# Designing a nanobody against an archaeal universal stress protein

An arginine ends the chain of the target, an archaeal nucleotide-binding protein related to the universal stress protein UspA. It lies just beyond a strand that offers backbone hydrogen bonds to a partner. All structures and binding effects described here came from computation, without experimental testing.

Target sequence: MHLLLCLGPGEPAVDAFDSAVERATEADDDVTVAVFGDSEDRERLTAHARDRLEGVDVPAELRELESDPASRLVELAEEEGVDRIVLSGGERSPLGKIQLSRVAEFVLLNATTTVTLIR

Starting nanobody: QVQLVESGGGLVQAGGSLRLSCAASGSGLRVIEMGWYRQAPGKQRELVAVITNGGDTEYADSVEGRSTISSDNAKNTVYLQLSSLKPEDTAVYYCNAFWEDLDESRVWDVYWGQGTQVTVSS

Modelled complex:
């Protein structure tokens, strides 16, 4: 498969990204990584992504998203023809309902692609 | 191996009712939430109703009081009953499901059905 791995700010997102890279390596998937956040976060996250991807033997591309990350993720998924969008996040409310970040919710509502959430 | 199949759409006159069904199939997976969404021509997909595996529900304001979501766990099927239909309810209605992998509970997969057309004539 061809995966779009989304990497935004926050420690849970970094952990989810690392897990997703490991899973993609085991499955021999192709990977596009999209990094988003403010300029300082993008610099740090890009460095992390490059370091993690050099440690694995999978085809990978890395993209930085400077503005409108939710819209750009959907557009990139369509442009690349990815099979799956992988995001961090997802919580259950006290009533058991799934709660998503604004980015994840936008991607879910606007993409035709299957979404995987890693918590 | 996950499939969601929607049914029950069609042409109905304003003021009428429809019952939409979404049947989920697949093994080794646990459904934790199912929902109905709709997309009118030229608009973004929007929530209509969701139901959790515990039976808790939520409705969009636009359909509150005119819709009921329910489940039949024995058939892995979710239903959306719509009443007092208006031309504004014309849309493709999509079912989705959040699936928890039985072996990796921190991973959720979100799948969509292909949609069923609802057309409400005046």
């Amino acid at each position: 498969m061809h995966l779009l791995l989304c990497l935004g700010p926050g420690e849970p997102a970094v952990d989810a990204f690392d897990s997703a890279v490991e899973r993609a390596t085991e499955a021999d998937d192709d990977v596009t990584v999209a990094v988003f956040g403010d300029s300082e976060d993008r610099e740090r996250l890009t460095a992390h992504a490059r370091d993690r991807l050099e440690g694995v033997d999978v085809p990978a591309e890395l993209r930085e998203l400077e503005s409108d990350p939710a819209s750009r993720l959907v557009e990139l998924a369509e442009e690349e023809g990815v099979d799956r969008i992988v995001l961090s996040g997802g919580e259950r409310s006290p009533l058991g309902k799934i709660q998503l970040s604004r980015v994840a919710e936008f991607v879910l509502l606007n993409a035709t692609t299957t979404v995987t959430l890693i918590r | 191996q996950v499939q969601l199949v929607e049914s029950g759409g069609g042409l109905v006159q304003a003021g009428g009712s429809l019952r939409l069904s979404c049947a989920a199939s697949g093994s080794g997976l646990r459904v934790i939430e199912m929902g109905w969404y709709r997309q009118a021509p030229g608009k973004q997909r929007e929530l209509v109703a969701v139901i959790t595996n515990g039976g808790d529900t939520e409705y969009a304001d636009s359909v509150e009081g005119r819709s009921t979501i329910s489940s039949d766990n024995a058939k892995n099927t979710v239903y959306l009953q719509l009443s007092s239909l208006k031309p504004e309810d014309t849309a493709v209605y999509y079912c989705n499901a959040f699936w928890e992998d039985l072996d990796e509970s921190r991973v959720w997969d979100v799948y969509w059905g292909q949609g069923t057309q609802v057309t409400v004539s005046s």

Numbering is sequential along each chain, with no antibody scheme applied. Residues belong to the binder unless marked as the target's.

In the starting design, the third binding loop, CDR3, lay alongside the target's final strand. Arg106, Trp108 and Val110 paired through their backbones with target Arg119, Leu117 and Val115, respectively. The CDR1 and CDR2 loops met the stretch from target Arg92 to Ile98.

## Variant 1: position 108

Changing tryptophan 108 to isoleucine in CDR3 improved predicted binding. The indole had spread across target Gly90, Glu91, Arg92, Ile98, Leu117 and Arg119. Isoleucine packed only on target Gly90 and Arg119 but kept the backbone pairing, while Glu100 gained a salt bridge to target Arg119 and Val110 reached target Leu117. A compact, β-branched residue probably suited this strand-like segment. The variant became the current lead.

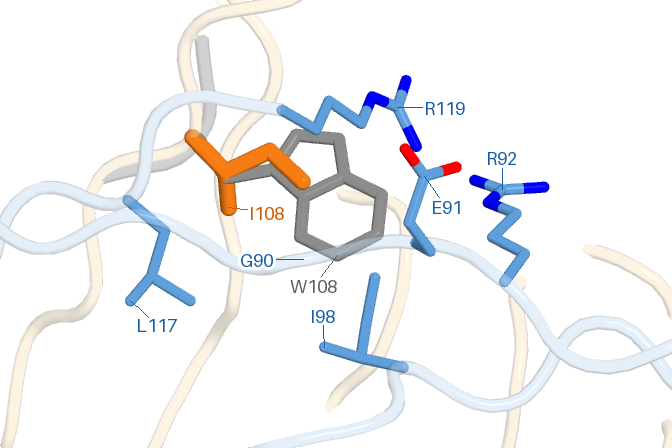
Tryptophan 108 to isoleucine near target Gly90, Leu117 and Arg119, with the old side chain gray, the new one orange and target residues blue. Dashes in these pictures mark polar contacts in a single prediction; a bond that most other predictions lack is treated as absent in the text.

## Variant 2: position 98

Replacing phenylalanine 98 with tyrosine, also in CDR3, was predicted to be neutral. The ring still packed on target Ile98 and Leu117, though no longer on target Leu108, and the Ile32 backbone gained a hydrogen bond to target Arg92. The added hydroxyl seemed to be tolerated, but the current lead stood.

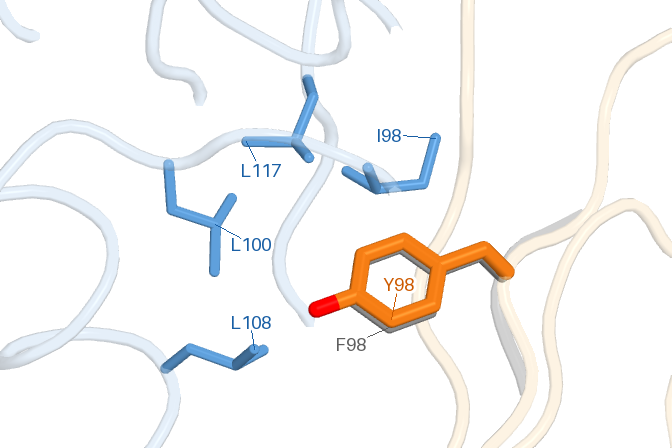
Phenylalanine 98 to tyrosine beside target Ile98, Leu108 and Leu117.

## Variant 3: positions 33 and 98

Glutamate 33 to glutamine in CDR1, combined with phenylalanine 98 to tyrosine, gave a predicted gain. Like glutamate, glutamine packed on target Ile98 and hydrogen-bonded to its backbone; framework Trp112 newly touched target Leu109. Since tyrosine alone had been neutral, glutamine or the pairing was probably responsible. An uncharged amide may cost less to bury beside a hydrophobic residue. Both replacements were carried forward.

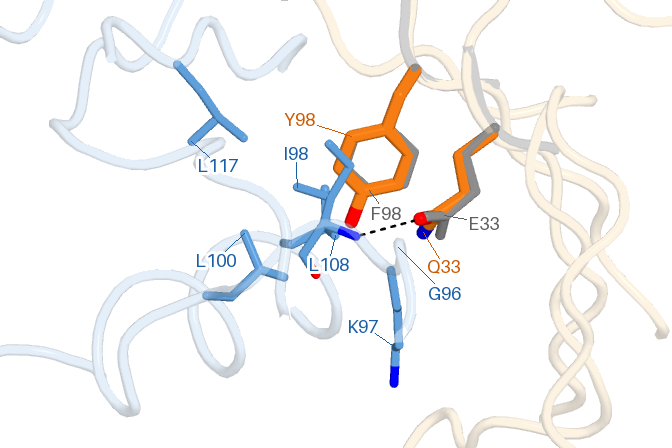
Glutamate 33 to glutamine and phenylalanine 98 to tyrosine around target Lys97, Ile98 and Leu117.

## Variant 4: position 98

Tyrosine 98 to alanine was predicted to be strongly deleterious, and was discarded. Alanine kept no steady hold on the target. Ile32 also lost its packing on target Ile98, Val110 that on target Leu117, and Asn53 its hydrogen bond to target Arg92. The ring apparently supported its neighbours as well as covering hydrophobic surface.

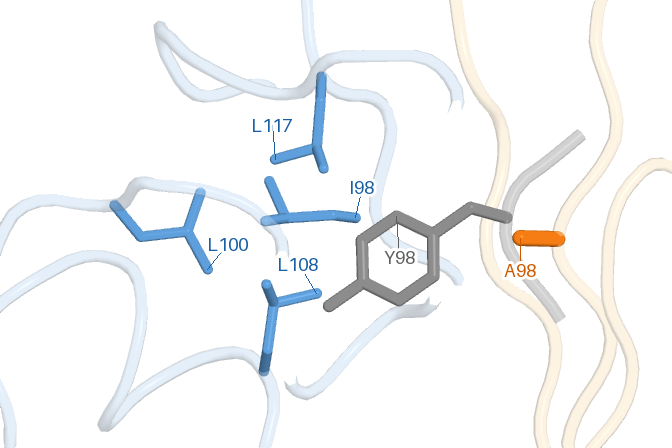
Tyrosine 98 to alanine facing target Ile98, Leu100 and Leu117.

## Variant 5: position 106

With arginine 106 changed to tyrosine, predicted binding was essentially unchanged. Tyrosine retained the backbone pairing and packing with target Arg119, and traded a further hydrogen bond there for packing on target Arg23 and Ile118. A positive charge thus seemed unnecessary, although the current lead kept arginine.

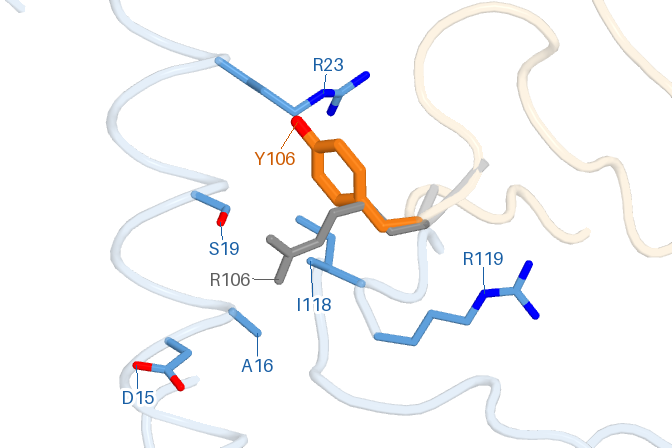
Arginine 106 to tyrosine among target Arg23, Ile118 and Arg119.

## Variant 6: positions 98 and 108

Tyrosine 98 to leucine together with isoleucine 108 to methionine produced a large predicted loss. Leucine reached target Ile98 but not Leu117, while methionine left target Gly90 and touched both of those residues. The Glu100 salt bridge disappeared, as did contacts from Gln33 and Asn53. Losing the ring may have hurt, as with alanine, but either replacement could have contributed. Neither was kept.

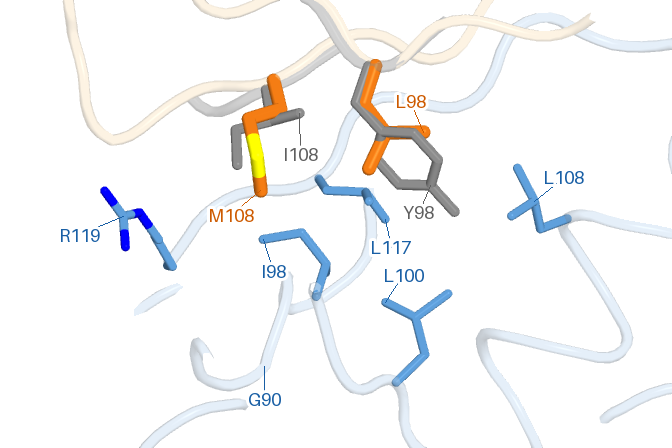
Tyrosine 98 to leucine and isoleucine 108 to methionine near target Gly90, Ile98 and Leu117.

## Variant 7: positions 108, 110 and 111

Isoleucine 108 to phenylalanine, valine 110 to serine and tyrosine 111 to proline greatly reduced predicted binding. The variant could not be placed reliably on the target and was dropped. The original residues had paired with the target's final strand or packed beside it. Serine offers little hydrophobic surface and proline restricts the backbone, so the pairing may have been disrupted.

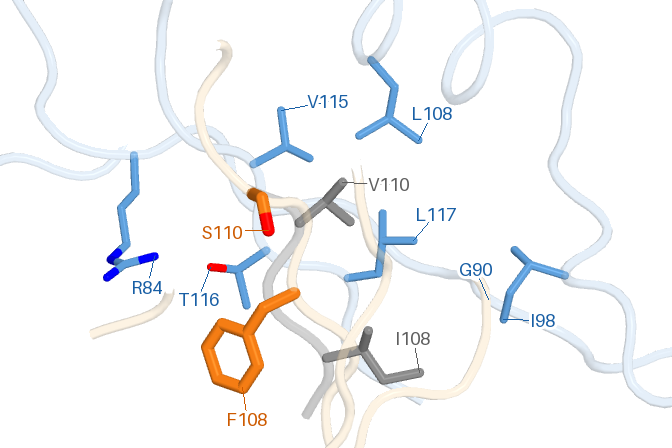
Isoleucine 108 to phenylalanine and valine 110 to serine near target Leu108, Val115 and Leu117.

## Variant 8: positions 105 and 111

The variant carrying serine 105 to tryptophan and tyrosine 111 to tryptophan was expected to be a weaker binder. Position 105 kept its backbone hydrogen bond to target Arg119, but Arg106 stopped packing there. Trp111 still touched target Thr114, without tyrosine's hydrogen bond to target Arg84. The added bulk brought no new contacts, and both replacements were set aside.

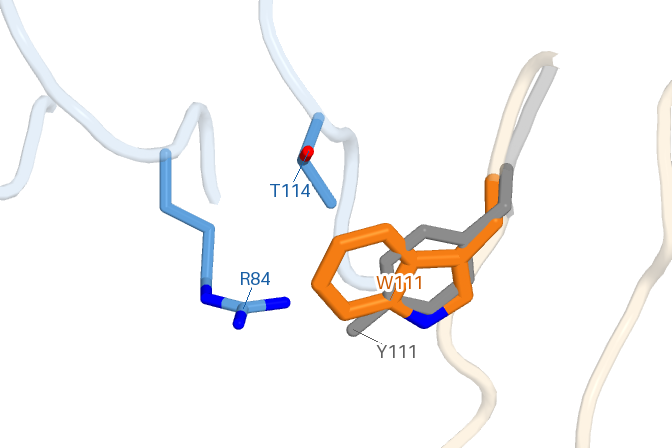
Tyrosine 111 to tryptophan beside target Arg84 and Thr114.

## Variant 9: positions 101, 104 and 109

Aspartate 101 to glutamate, glutamate 104 to aspartate and aspartate 109 to histidine, all in CDR3, were together predicted to be beneficial. The longer Glu101 formed a new salt bridge with target Arg23, and Asp104 preserved the existing one. His109 exchanged a salt bridge with target Arg84 for a hydrogen bond, kept the bond to target Thr116, and packed on both. Arg106 gained a hydrogen bond to target Ser19 but lost one to the target Arg119 backbone, and Val110 left target Leu117. No single replacement could be credited; all three entered the current lead.

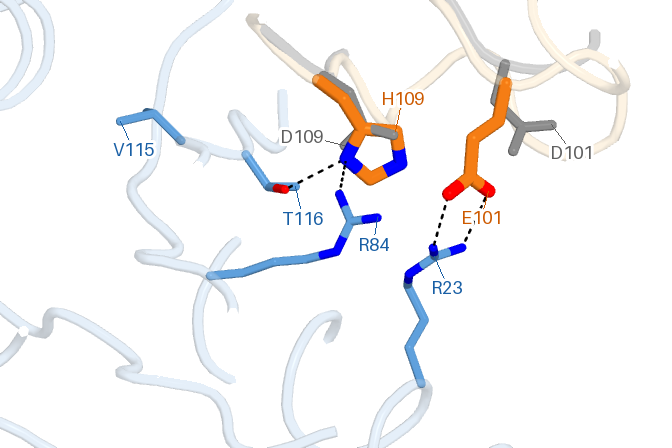
Aspartate 101 to glutamate and aspartate 109 to histidine with target Arg23, Arg84 and Thr116.

## Variant 10: positions 32, 106 and 108

Isoleucine 32 to serine, arginine 106 to glycine and isoleucine 108 to proline caused a steep predicted loss. No dependable binding arrangement emerged, and the current lead remained. Ile32 had packed on target Ile98, while the other residues had paired with target Arg119 and Leu117. Glycine's flexibility and proline's missing amide hydrogen plausibly undermined that pairing.

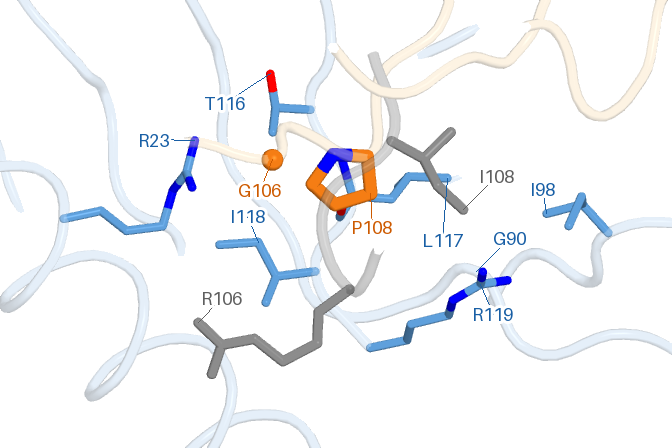
Arginine 106 to glycine and isoleucine 108 to proline, laid onto the earlier design's pose beside target Leu117 and Arg119.

## Variant 11: positions 32, 105 and 106

After changing isoleucine 32 to asparagine, serine 105 to valine and arginine 106 to glutamate, predicted binding was sharply reduced. Asn32 still touched target Ile98, but position 105 lost its backbone hydrogen bond and Ile108 left target Gly90. Glu106 lacked the bond to target Ser19 and formed a salt bridge with target Arg119, while Glu100 switched to target Arg92. The new charge pair may merely have displaced an existing one. The variant was not retained.

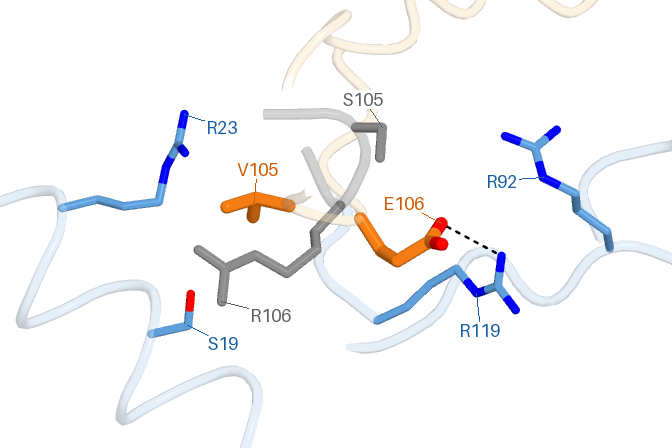
Serine 105 to valine and arginine 106 to glutamate near target Ser19, Arg92 and Arg119.

## Variant 12: position 108

On its own, isoleucine 108 to phenylalanine was predicted to be deleterious. The ring kept isoleucine's contacts and added target Ile98, but the salt bridge from Glu100 to target Arg119 was lost. As with tryptophan, broader contact did not help, suggesting that an aromatic ring crowded this spot. Isoleucine stayed.

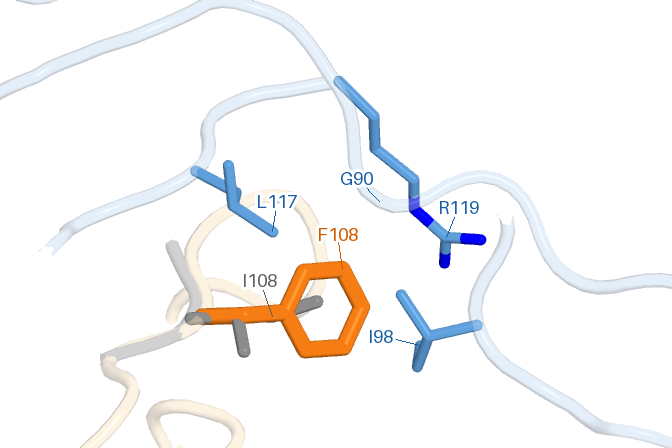
Isoleucine 108 to phenylalanine among target Gly90, Ile98 and Arg119.

## Variant 13: positions 96 and 107

Asparagine 96 to leucine with valine 107 to isoleucine left predicted binding about the same. Leucine packed on target Leu108, which asparagine had only grazed. Isoleucine added target Ile118 to its contact with target Arg23, and Val110 regained target Leu117. Why this extra packing brought no gain was unclear, and neither replacement was adopted.

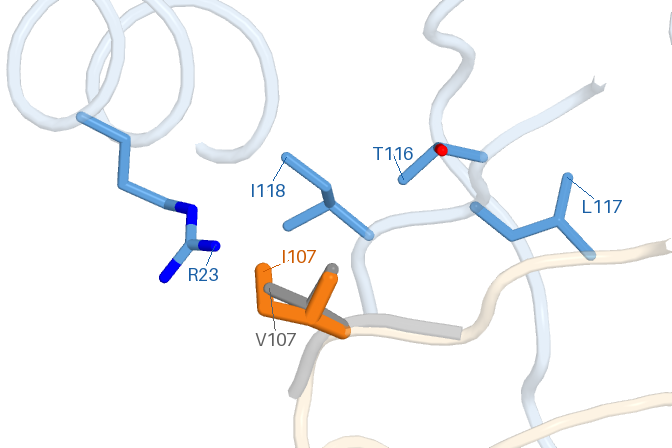
Valine 107 to isoleucine beside target Arg23 and Ile118.

## Variant 14: position 111

Tyrosine 111 to aspartate was neutral in the predictions, leaving the current lead in place. Aspartate still packed on target Thr114 and hydrogen-bonded to it instead of target Arg84. Both Glu100 and Ile108 lost their contacts with target Arg119, so the Glu100 salt bridge alone seemed unlikely to explain the earlier outcomes.

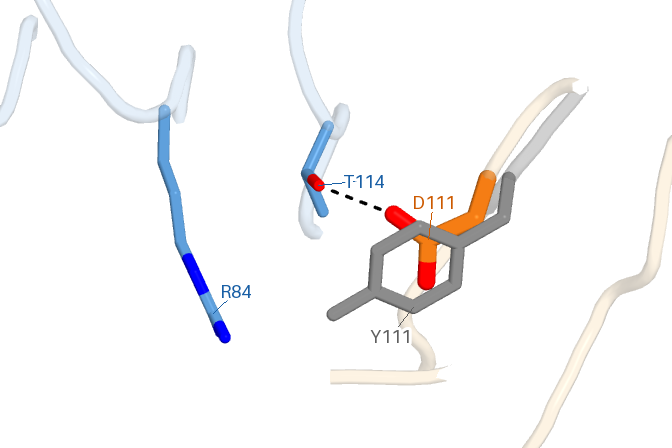
Tyrosine 111 to aspartate beside target Arg84 and Thr114.

## Variant 15: positions 108 and 110

Isoleucine 108 to tyrosine plus valine 110 to leucine yielded a variant expected to be a weaker binder, which was not kept. Both positions held their backbone pairing, and their side chains additionally reached target Ile98 and Val115, respectively. Tyr37 and Ile32 gained contacts, but Trp112 lost its hydrogen bond to the target Leu108 backbone and its packing on target Leu109. The result fitted a cost for rings at position 108, though leucine may have contributed.

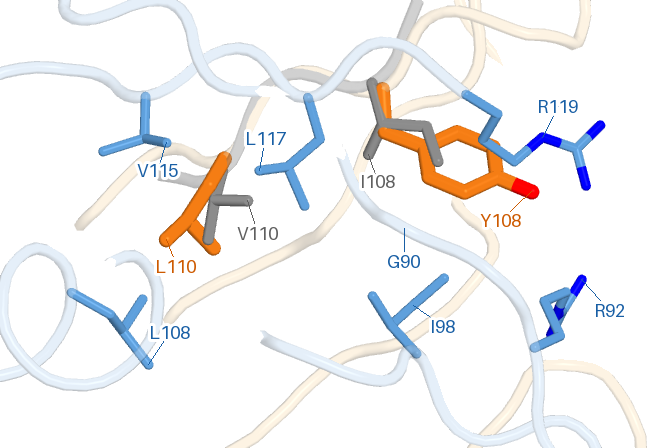
Isoleucine 108 to tyrosine and valine 110 to leucine near target Ile98, Leu108 and Val115.

## The final design and its target

Variant 9 was the best design overall, with a confidently modelled interface and predicted binding greatly improved over the start. It carried Gln33, Tyr98, Glu101, Asp104, Ile108 and His109.

Final nanobody: QVQLVESGGGLVQAGGSLRLSCAASGSGLRVIQMGWYRQAPGKQRELVAVITNGGDTEYADSVEGRSTISSDNAKNTVYLQLSSLKPEDTAVYYCNAYWEELDDSRVIHVYWGQGTQVTVSS

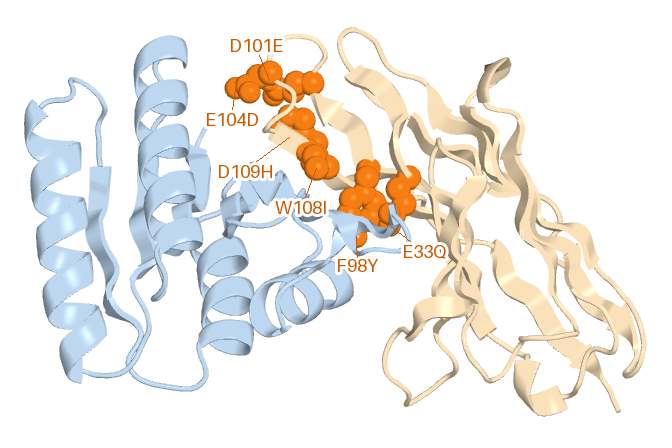
The final complex, with the target pale blue, the binder pale orange and side chains that differ from the start as orange spheres.

The predictions favored a CDR3 paired with the target's final strand through positions 106, 108 and 110, with compact isoleucine at 108 and valine retained at 110. They also favored an aromatic ring at 98 over target Ile98 and Leu117, with tyrosine there accompanied by glutamine at 33. Acidic residues at 101 and 104 facing target Arg23 were favored as a set with histidine at 109, against target Arg84 and Thr116. Positions 106 and 111 were more permissive, accepting tyrosine and aspartate, respectively.

The predictions argued against removing the ring at 98, placing one at 108, or using combinations that put proline or glycine into the paired segment. Additional contacts alone did not ensure a predicted gain.